A patch of leucine, valine and proline side chains, edged with acids, poses a double problem for a binder. It must cover a greasy surface closely enough to shut out water, yet still offer partners to the polar and negatively charged groups around it. The patch lies on a carrier domain-containing protein from bacteria; carrier domains hold chemical intermediates on a flexible arm as enzymes work on them.

Target, carrier domain-containing protein: MGHAGRVRATFLDLVQTSDAAPPPDPFVRDIVDILRRVSRLPIEPTLDSELLADLGFDSLQVLELVGEIEDHFKITVPPNDLARVRTVAQVAAEVRALVATPERRA

The greasy part of the site is formed by the target's Leu52, Leu60, Val62, Leu63, Val66, Val77, Pro78, Pro79, Leu82 and Val85. Ser59 and Gly67 sit among them, and Glu64, Glu70 and Asp71 supply negative charge. The binder was a nanobody, a single antibody domain that reaches its target mainly through three loops, CDR1, CDR2 and CDR3.

Starting nanobody: QVQLVESGGGPVEAGGSLRLSCAASGRTADIPVMAWFRQAPGKEREFLSVLLLVFDTNSIADSVKGRFTMSRDPAKITVYLQMNGLKPEDTAVYYCAARSGYKLRSPDSPEDYDDWGQGTQVTVSS

Predicted complex (target, then binder):
């Protein structure tokens, strides 16, 4: 288990160190805000953070998270999409793809 | 549009075990969540367990934690409820339920589930 003290970049470190000019990815920022609201503990998600293993989400919190994402982004998450999702980065990529697909908007 | 069929119920002596199955058919590609409930005579439906199929992770109600375990068959949309250490108060009709979305509502609310099986009777004798 390589949480603290590993060479993993935090989400904030990655965003802050990526480029001098670009603003933070608004999908990632919004998803991190949702993660903090759903979490029972103070968390500092990184792009590599796994929802279950690293952030400590249980199945009820995953259900809450998905519902919050659907409501915030006005999308419907297909059941198969969760099979590809474990990390914060993967959540953000999936949400971006769903928002870009008009037939998936609620 | 999804049919759920429970099986595995029946009479059992106190302290015994049963394994319930729920097989889903029809439009099953859209089922991310399946759950078990039970209803004893004269009581409201009681939440027992919920499983997120793609993560193969579940939550168990406190009243049965340590005795009941929910699982799934990875090859098909079938979920199981393993019931150990059965007591007469476990006597009830056991229901399988499914829903097509990931809504935020509490999983212990029967109104949040779209599809229900017919139920299977479990009777625990003392």
């Amino acid at each position: 288990m390589g949480h603290a003290g590993r060479v993993r970049a935090t989400f904030l470190d990655l965003v802050q160190t990526s480029d001098a000019a670009p603003p933070p990815d608004p999908f990632v920022r919004d998803i991190v805000d949702i993660l903090r609201r759903v979490s029972r503990l103070p968390i500092e998600p990184t792009l590599d953070s796994e929802l279950l293993a690293d952030l400590g989400f249980d199945s009820l919190q995953v259900l809450e998270l998905v519902g919050e994402i659907e409501d915030h982004f006005k999308i419907t998450v297909p059941p198969n999409d969760l099979a590809r999702v474990r990390t914060v980065a993967q959540v953000a990529a999936e949400v971006r793809a769903l928002v870009a697909t008009p037939e998936r908007r609620a | 549009q999804v049919q759920l069929v429970e099986s595995g119920g029946g009479p059992v002596e106190a302290g015994g075990s049963l394994r319930l199955s729920c097989a889903a058919s029809g439009r099953t590609a859209d089922i991310p969540v399946m759950a078990w409930f039970r209803q004893a005579p004269g009581k409201e439906r009681e939440f027992l367990s919920v499983l997120l199929l793609v993560f193969d992770t579940n939550s168990i109600a406190d009243s049965v934690k340590g005795r009941f375990t929910m699982s799934r068959d990875p090859a098909k949309i079938t979920v199981y409820l393993q019931m150990n250490g059965l007591k007469p108060e476990d006597t009830a009709v056991y229901y399988c339920a499914a829903r097509s979305g990931y809504k935020l509502r509490s999983p212990d609310s029967p109104e949040d589930y779209d599809d229900w099986g017919q139920g299977t009777q479990v009777t625990v004798s003392s």

Residues were numbered sequentially along each chain, not by an antibody scheme. Nothing was measured in a laboratory: the structures were computed, and each mutation's effect was judged by how a structure prediction model rated the interface. Whether any of these designs really binds is unknown. The starting nanobody was the first reference, and the model could not place it dependably on the target, so its contacts could not be read.

Step 1 made two mutations in CDR3, leucine 104 to alanine and proline 107 to methionine. Predicted binding was essentially unchanged, and the reference stayed as it was. One mutation trimmed a greasy side chain to a stub, while the other replaced a rigid residue with a long, flexible one. Neither the old nor the new version had a trustworthy placement, so the contacts could not show whether the two effects cancelled or neither mattered.

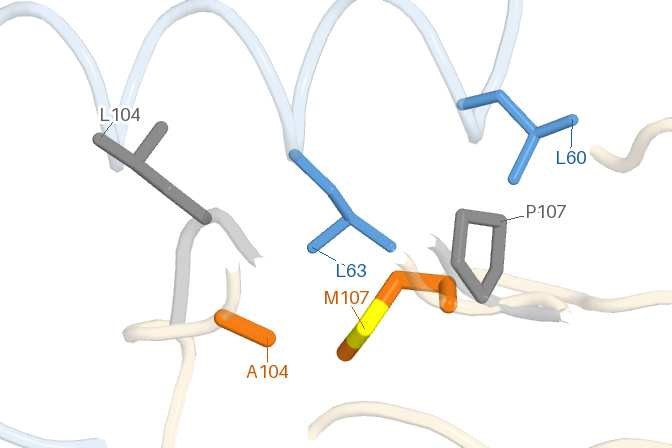
Leucine 104 to alanine and proline 107 to methionine, near target residues Leu60 and Leu63, with the old binder laid onto the new pose; old side chains are gray, new ones orange and the target's blue. The close-ups each come from a single predicted structure, whose polar contacts are dashed; a bond that most other predictions lack is treated as absent in the text.

Step 2 combined leucine 52 to tyrosine in CDR2 with tyrosine 102 to tryptophan in CDR3. The pair was predicted to bind more weakly, and the reference was kept. Both mutations installed large aromatic side chains, which can suit a greasy surface if there is room for them. With no reliable pose before or after, the contacts could not say which one did the harm.

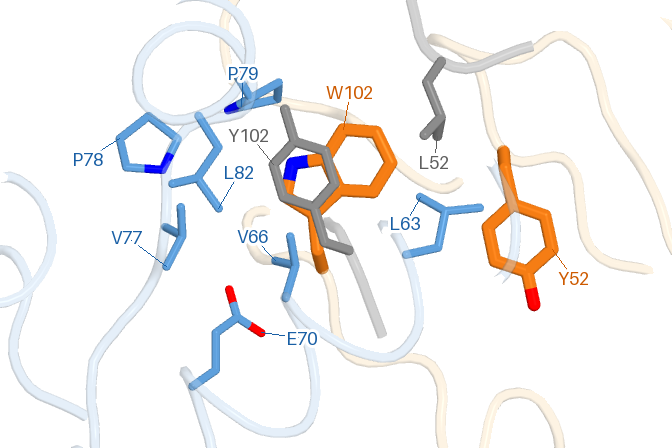
Tyrosine 102 to tryptophan and leucine 52 to tyrosine, with target residues Leu63, Val66, Glu70, Val77, Pro78, Pro79 and Leu82.

Step 3 tried proline 32 to aspartate in CDR1, leucine 52 to alanine in CDR2 and tyrosine 102 to alanine in CDR3. Predicted binding was again weaker, and the reference did not change. Together the mutations added a negative charge and removed two large side chains, a poor match for a greasy, partly acidic site. That is only an inference from the chemistry, since neither version was placed dependably.

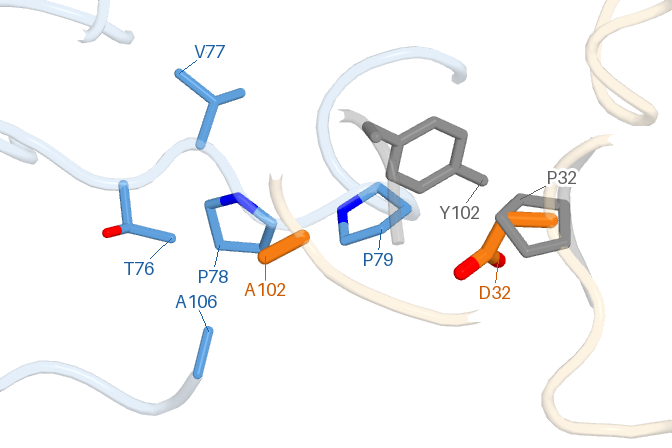
Tyrosine 102 to alanine and proline 32 to aspartate, with target residues Thr76, Val77, Pro78, Pro79 and Ala106, the old binder laid onto the new pose.

Step 4 changed isoleucine 31 to leucine in CDR1 and leucine 104 to phenylalanine in CDR3. This left predicted binding about where it had been, and neither mutation was carried forward. In the new model Phe104 lay against the target's Leu63, as might be expected of a greasy ring, while Leu31 made no lasting contact. The contact at Leu63 evidently brought no predicted gain in this setting.

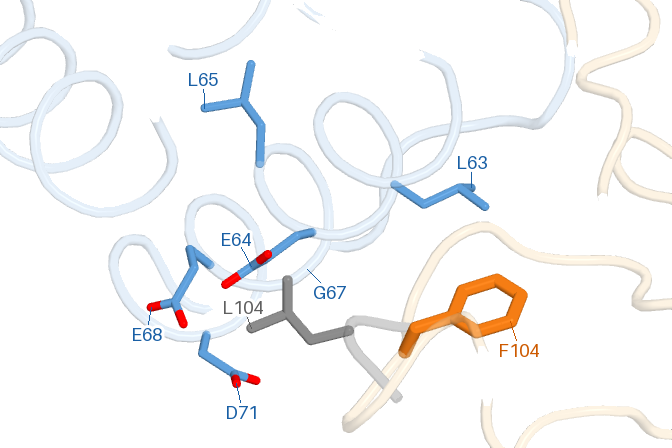
Leucine 104 to phenylalanine, with target residues Leu63, Glu64, Leu65, Gly67, Glu68 and Asp71.

Step 5 made two mutations in CDR2, leucine 52 to isoleucine and phenylalanine 55 to tyrosine. Predicted binding was stronger, and the pair became part of the new reference. The contacts could now be read. Ile52 rested on the target's Ser59, Val62 and Leu63. Tyr55 sat against Leu52, Val62 and Leu82, and its side chain hydrogen-bonded to the target's backbone at Leu82 and Val85. Tyrosine keeps the greasy ring of phenylalanine and adds a hydroxyl, which probably suited this mixed spot, though the step did not separate its share from that of Ile52.

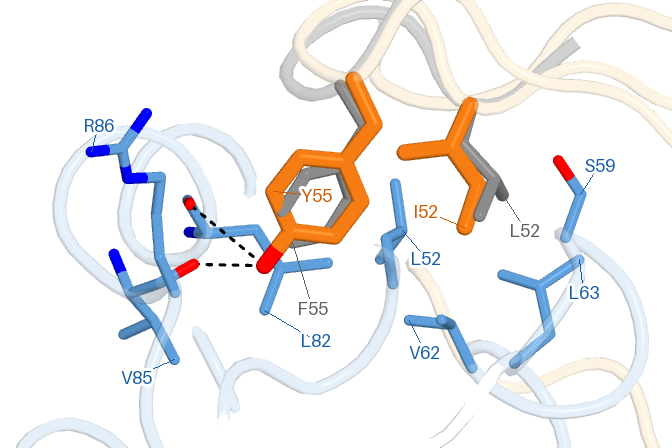
Phenylalanine 55 to tyrosine and leucine 52 to isoleucine, with target residues Leu52, Ser59, Val62, Leu63, Leu82, Val85 and Arg86.

Step 6 brought in asparagine 58 to histidine in CDR2, with leucine 104 to tryptophan and proline 107 to methionine in CDR3. There was no real change in predicted binding, and the reference stood. Asn58 had used its backbone to hydrogen-bond with the target's Ser59, and His58 held no steady contact. Trp104 covered Leu63, which Leu104 had only grazed, and Met107 kept proline's contact with Leu60. The nanobody also shifted: Ile52 gained Leu60, Tyr55 gained Ser59 and Tyr102 gained Glu70, while Val33 lost Leu63 and Val50 lost both Leu60 and Leu63. Gains and losses seem to have roughly balanced.

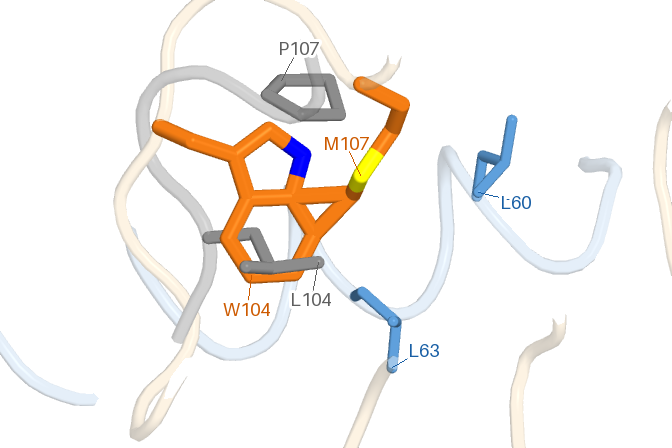
Proline 107 to methionine and leucine 104 to tryptophan, with target residues Leu60 and Leu63.

Step 7 mutated aspartate 30 to asparagine and proline 32 to glutamine in CDR1, and tyrosine 55 to phenylalanine in CDR2. Predicted binding became much weaker, so all three were dropped. In the reference, Asp30 and Pro32 both lay against the target's Pro79, and Tyr55 had its greasy contacts and its hydrogen bonds to the backbone at Leu82 and Val85. The variant had no dependable placement. Phenylalanine cannot make those hydrogen bonds, a plausible part of the loss, but the changes in CDR1 came with it.

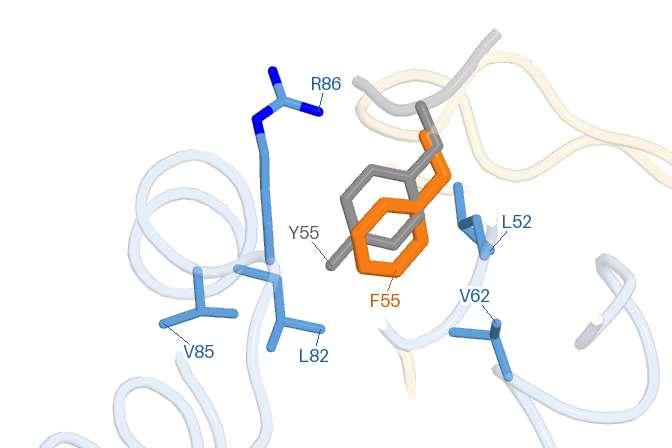
Tyrosine 55 to phenylalanine, with target residues Leu52, Val62, Leu82, Val85 and Arg86.

Step 8 paired valine 50 to serine in CDR2 with tyrosine 102 to alanine in CDR3. The model predicted much weaker binding, and the reference was retained. Val50 had covered the target's Leu60 and Leu63. Tyr102 had lain across Val66, Val77, Pro78, Pro79 and Leu82, with a side-chain hydrogen bond to the backbone of Pro79. Serine is smaller and more polar than valine, and alanine has neither ring nor hydroxyl, so much of the greasy cover was probably lost. How the damage divided between them is unknown.

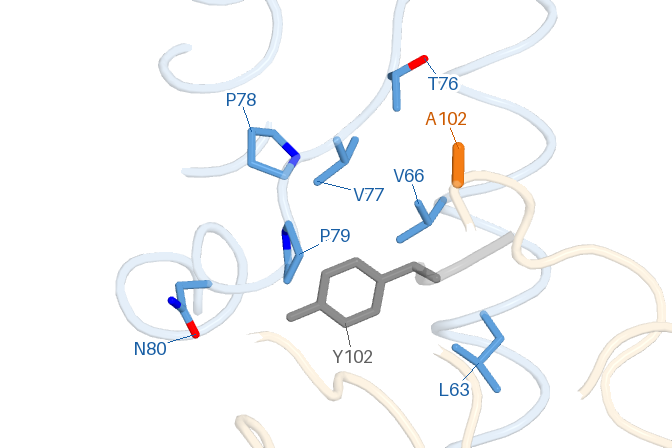
Tyrosine 102 to alanine, with target residues Leu63, Val66, Thr76, Val77, Pro78, Pro79 and Asn80, the variant laid onto the earlier design's pose.

Step 9 changed aspartate 30 to asparagine and proline 32 to leucine in CDR1, and arginine 99 to histidine in CDR3. Predicted binding was stronger, and all three mutations entered the reference. Asn30 touched the target's Pro79 more lightly than Asp30 had, Leu32 kept proline's contact there, and residue 99 met nothing steadily in either form. The pose moved too. Ile52 reached Leu60, Tyr55 reached Ser59, and Thr57 formed a hydrogen bond with Ser59, while Val33 lost Leu63 and Val50 lost Leu60 and Leu63. The improvement may owe more to this resettling than to any one new side chain.

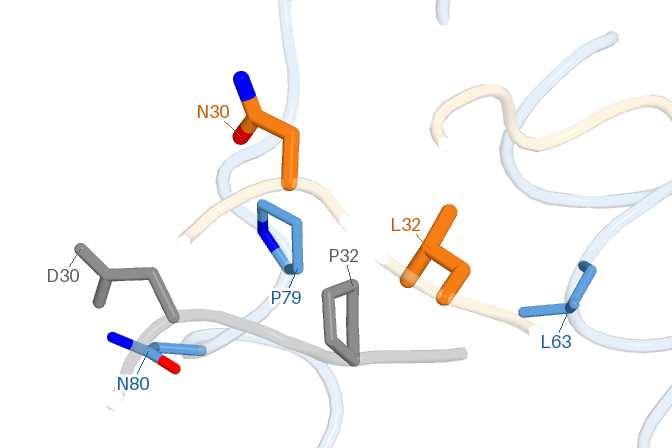
Proline 32 to leucine and aspartate 30 to asparagine, with target residues Leu63, Pro79 and Asn80.

Step 10 tested threonine 57 to histidine in CDR2 with tyrosine 102 to isoleucine and leucine 104 to valine in CDR3. Predicted binding fell sharply, and the reference was left alone. In it, Tyr102 now covered the target's Leu63, Val66, Glu70, Val77 and Leu82, and its side chain hydrogen-bonded to the backbone of Val77. Thr57 had its bond to Ser59, and Leu104 only grazed Leu60. The variant could not be placed reliably. Isoleucine is greasy but has no hydroxyl, so it could not replace tyrosine's polar contact; the other two mutations may also have contributed.

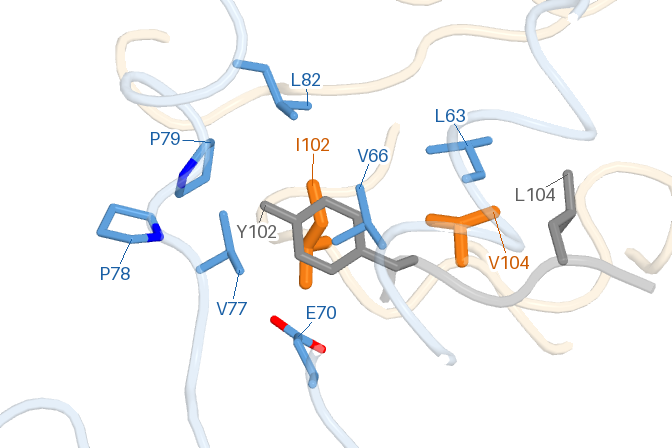
Tyrosine 102 to isoleucine and leucine 104 to valine, with target residues Leu63, Val66, Glu70, Val77, Pro78, Pro79 and Leu82.

Step 11 combined isoleucine 31 to leucine in CDR1, asparagine 58 to threonine in CDR2 and leucine 104 to phenylalanine in CDR3. The model now predicted stronger binding, and the three were carried forward. Phe104 settled against the target's Leu60, where leucine had made only slight contact; its larger greasy surface may have helped. Positions 31 and 58 had no steady contact before or after. Tyr55 gained Leu82, while Lys103 gave up Gly67 and Glu68, including a salt bridge to Glu68. The gain was therefore predicted despite the loss of a charged contact.

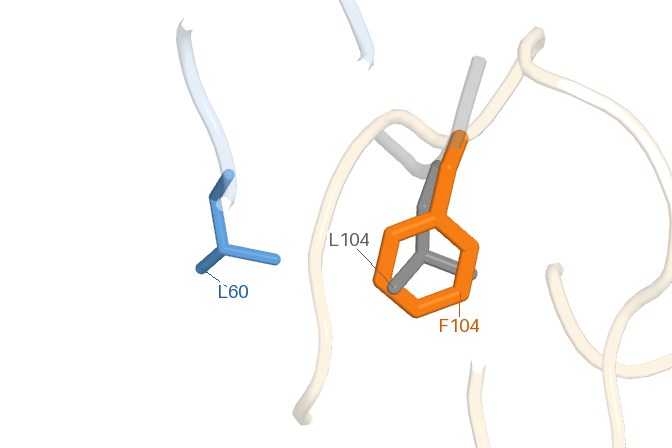
Leucine 104 to phenylalanine, with target residue Leu60.

Step 12 mutated asparagine 30 to aspartate in CDR1, and isoleucine 52 to leucine and threonine 58 to asparagine in CDR2. Much weaker binding was predicted, and the reference held. Leu52 kept the target's Ser59 and Leu63 but lost Leu60, which Ile52 had also covered. Asp30 lost its light touch on Pro79, and Asn58 gained only a light one on Ser59. Elsewhere, Leu32 came away from Leu63 and Thr57 lost its hydrogen bond to Ser59. Several small losses fit the direction of the result, but none can be singled out.

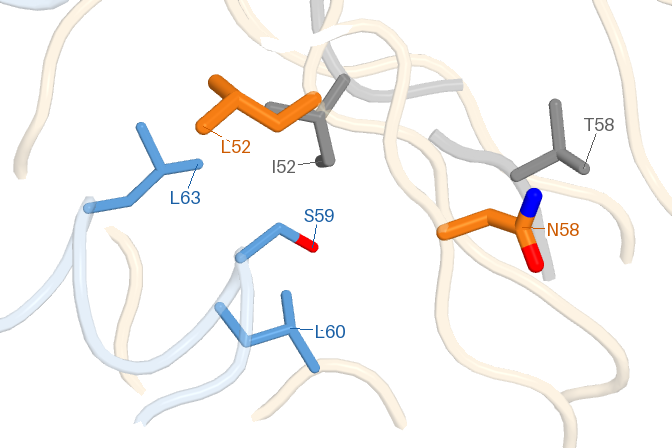
Isoleucine 52 to leucine and threonine 58 to asparagine, with target residues Ser59, Leu60 and Leu63.

Step 13 made the mutations valine 54 to isoleucine in CDR2 and tyrosine 102 to tryptophan in CDR3. Predicted binding was much weaker, and neither was kept. Trp102 retained all of tyrosine's contacts, including the hydrogen bond to the backbone of the target's Val77, and added Pro79. Ile54 gave up Leu82 for a faint touch on Pro79. Phe104 gained Leu63, but Leu32 lost Leu63 and Tyr55 lost Leu82. These modest changes do not account for so large a drop.

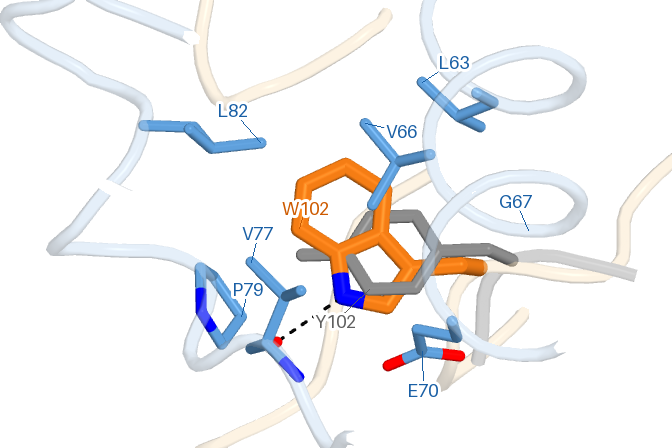
Tyrosine 102 to tryptophan, with target residues Leu63, Val66, Gly67, Glu70, Val77, Pro79 and Leu82.

Step 14 introduced isoleucine 52 to tyrosine and valine 54 to leucine, both in CDR2. Predicted binding was stronger, and both joined the reference. Tyr52 covered the same target residues as Ile52 had, namely Ser59, Leu60 and Leu63, and Leu54 stayed on Leu82 as Val54 had. Phe104 added Leu63 to its contact with Leu60. Against that, Tyr55 lost Ser59 and Leu82, and Pro107 lost Leu60. Larger side chains may have filled the same places better, but the contacts alone do not settle it.

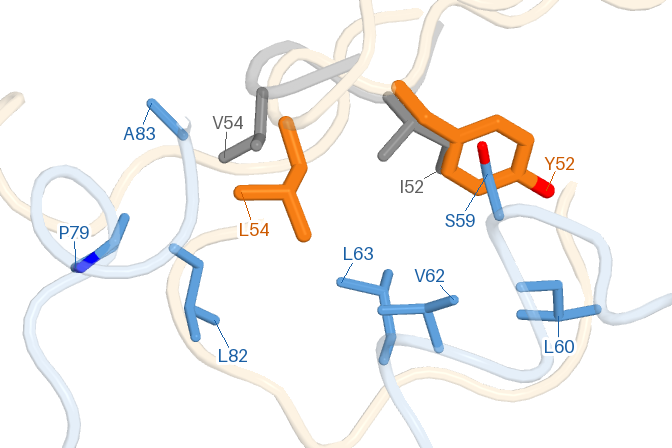
Isoleucine 52 to tyrosine and valine 54 to leucine, with target residues Ser59, Leu60, Val62, Leu63, Pro79, Leu82 and Ala83.

Step 15 replaced tyrosine 55 with leucine in CDR2, and tyrosine 102 with valine and arginine 105 with tryptophan in CDR3. The result was much weaker predicted binding, with no change to the reference. Tyr55 had rested on the target's Leu52 and Val62, Tyr102 had kept its broad contact and its bond to the backbone of Val77, and Arg105 had only brushed Leu60. No dependable pose remained. Two aromatic rings with hydroxyls had become smaller, purely greasy side chains, a likely but unseparated cause.

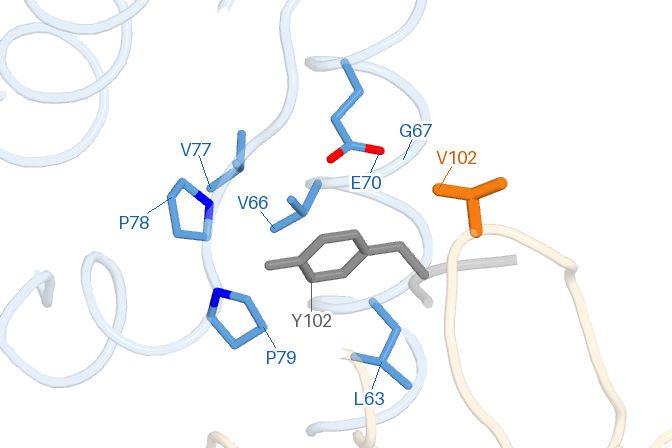
Tyrosine 102 to valine, with target residues Leu63, Val66, Gly67, Glu70, Val77, Pro78 and Pro79, the variant laid onto the earlier design's pose.

Step 16 put arginine at two neighboring CDR3 positions, tyrosine 102 to arginine and lysine 103 to arginine. Predicted binding was much weaker, and the reference remained in place. Arg103 formed salt bridges with the target's Glu68 and Asp71, where Lys103 had paired with Asp71 alone, and Leu54 gained Val62. Arg102, however, only skimmed Glu70 and lost the rest of tyrosine's contacts. Extra charge pairing apparently could not make up for the missing greasy cover.

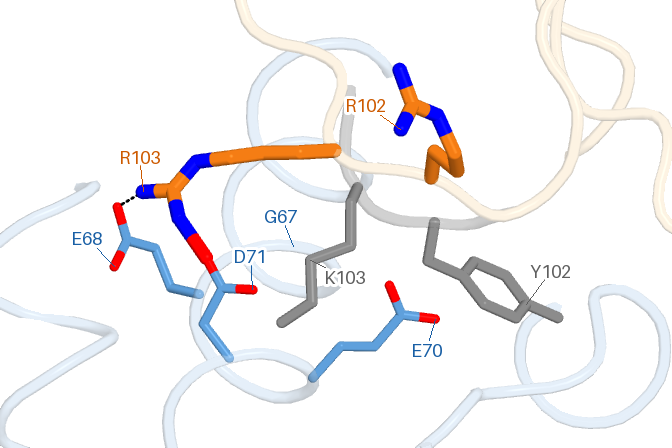
Tyrosine 102 to arginine and lysine 103 to arginine, with target residues Gly67, Glu68, Glu70 and Asp71, the old binder laid onto the new pose.

Step 17 changed tyrosine 52 to asparagine and leucine 54 to glycine in CDR2, and tyrosine 102 to serine in CDR3. Predicted binding dropped steeply, and the reference was unchanged. The three original side chains had together covered the target's Ser59, Leu60, Leu63, Val66, Glu70, Val77 and Leu82. Their replacements were smaller, and none was greasy, so a broad loss of cover is the likely reason. The model no longer gave a trustworthy placement.

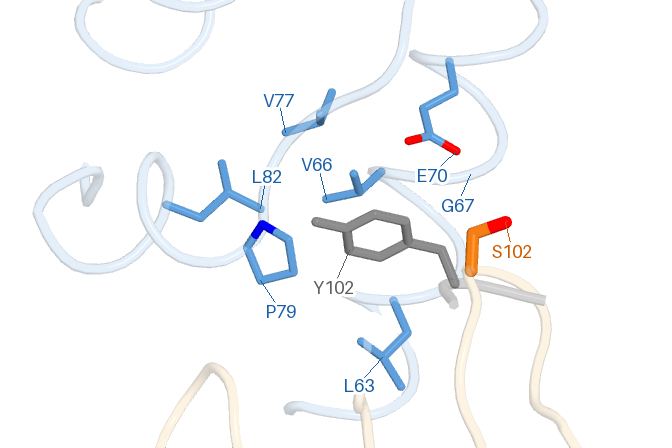
Tyrosine 102 to serine, with target residues Leu63, Val66, Gly67, Glu70, Val77, Pro79 and Leu82, the variant laid onto the earlier design's pose.

Step 18 mutated tyrosine 102 to leucine and arginine 105 to valine, both in CDR3. Here too predicted binding was much weaker, and the reference stood. Arg105 had made only a slight contact with the target's Leu60, so the larger loss probably lay at position 102, where leucine offers grease but neither ring nor hydroxyl. The variant was not placed dependably, and the two mutations were not tested apart.

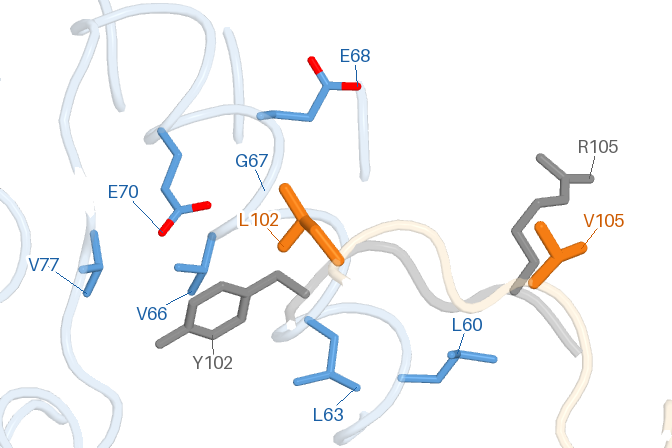
Tyrosine 102 to leucine and arginine 105 to valine, with target residues Leu60, Leu63, Val66, Gly67, Glu68, Glu70 and Val77, the variant laid onto the earlier design's pose.

The best design overall was the reference set at step 14. Its predicted binding was far stronger than that of the starting nanobody, and the model placed it with confidence.

Final nanobody: QVQLVESGGGPVEAGGSLRLSCAASGRTANLLVMAWFRQAPGKEREFLSVLYLLYDTTSIADSVKGRFTMSRDPAKITVYLQMNGLKPEDTAVYYCAAHSGYKFRSPDSPEDYDDWGQGTQVTVSS

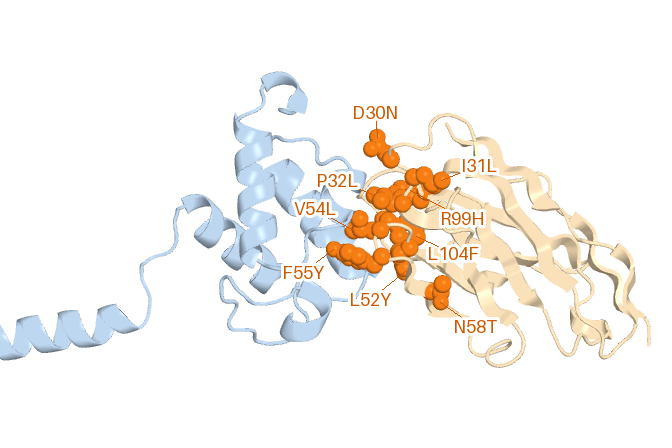
The whole final complex, with the target in pale blue, the binder in pale orange and the side chains that differ from the start as orange spheres.

The predictions favor a binder that covers this target's greasy patch with large side chains from all three loops and adds a few well-placed polar contacts. Position 102 carried the broadest contact. Tyrosine there covered the target's Leu63, Val66, Glu70, Val77 and Leu82 and hydrogen-bonded to the backbone of Val77. Every replacement tried, whether small, greasy, charged or a larger aromatic, came with weaker predicted binding, though always alongside another mutation. Tyrosine is the residue to keep.

In CDR2, position 52 faced Ser59, Leu60 and Leu63. Tyrosine served there in the final design but had been in a weaker pair at the start, so its value may depend on its surroundings; alanine and asparagine appeared only in weaker variants. Leucine at 54, against Leu82, and tyrosine at 55, against Leu52 and Val62, were both favored in combination, while glycine at 54 and phenylalanine or leucine at 55 accompanied large losses. Threonine 57 is worth keeping for its hydrogen bond to Ser59.

At position 32, against Leu63 and Pro79, greasy leucine was favored, and aspartate and glutamine appeared only in weaker variants. Phenylalanine at 104 suited Leu60 and Leu63 in the later designs, although it had brought no gain at the start. Lysine 103 paired with the acidic Asp71, but a stronger charge network did not rescue a design that had lost Tyr102. What to avoid, then, is trading greasy or aromatic cover at the center for small, polar or charged side chains. Because nearly all these mutations were tested in groups, the advice for any single position remains a computed tendency, best checked one mutation at a time.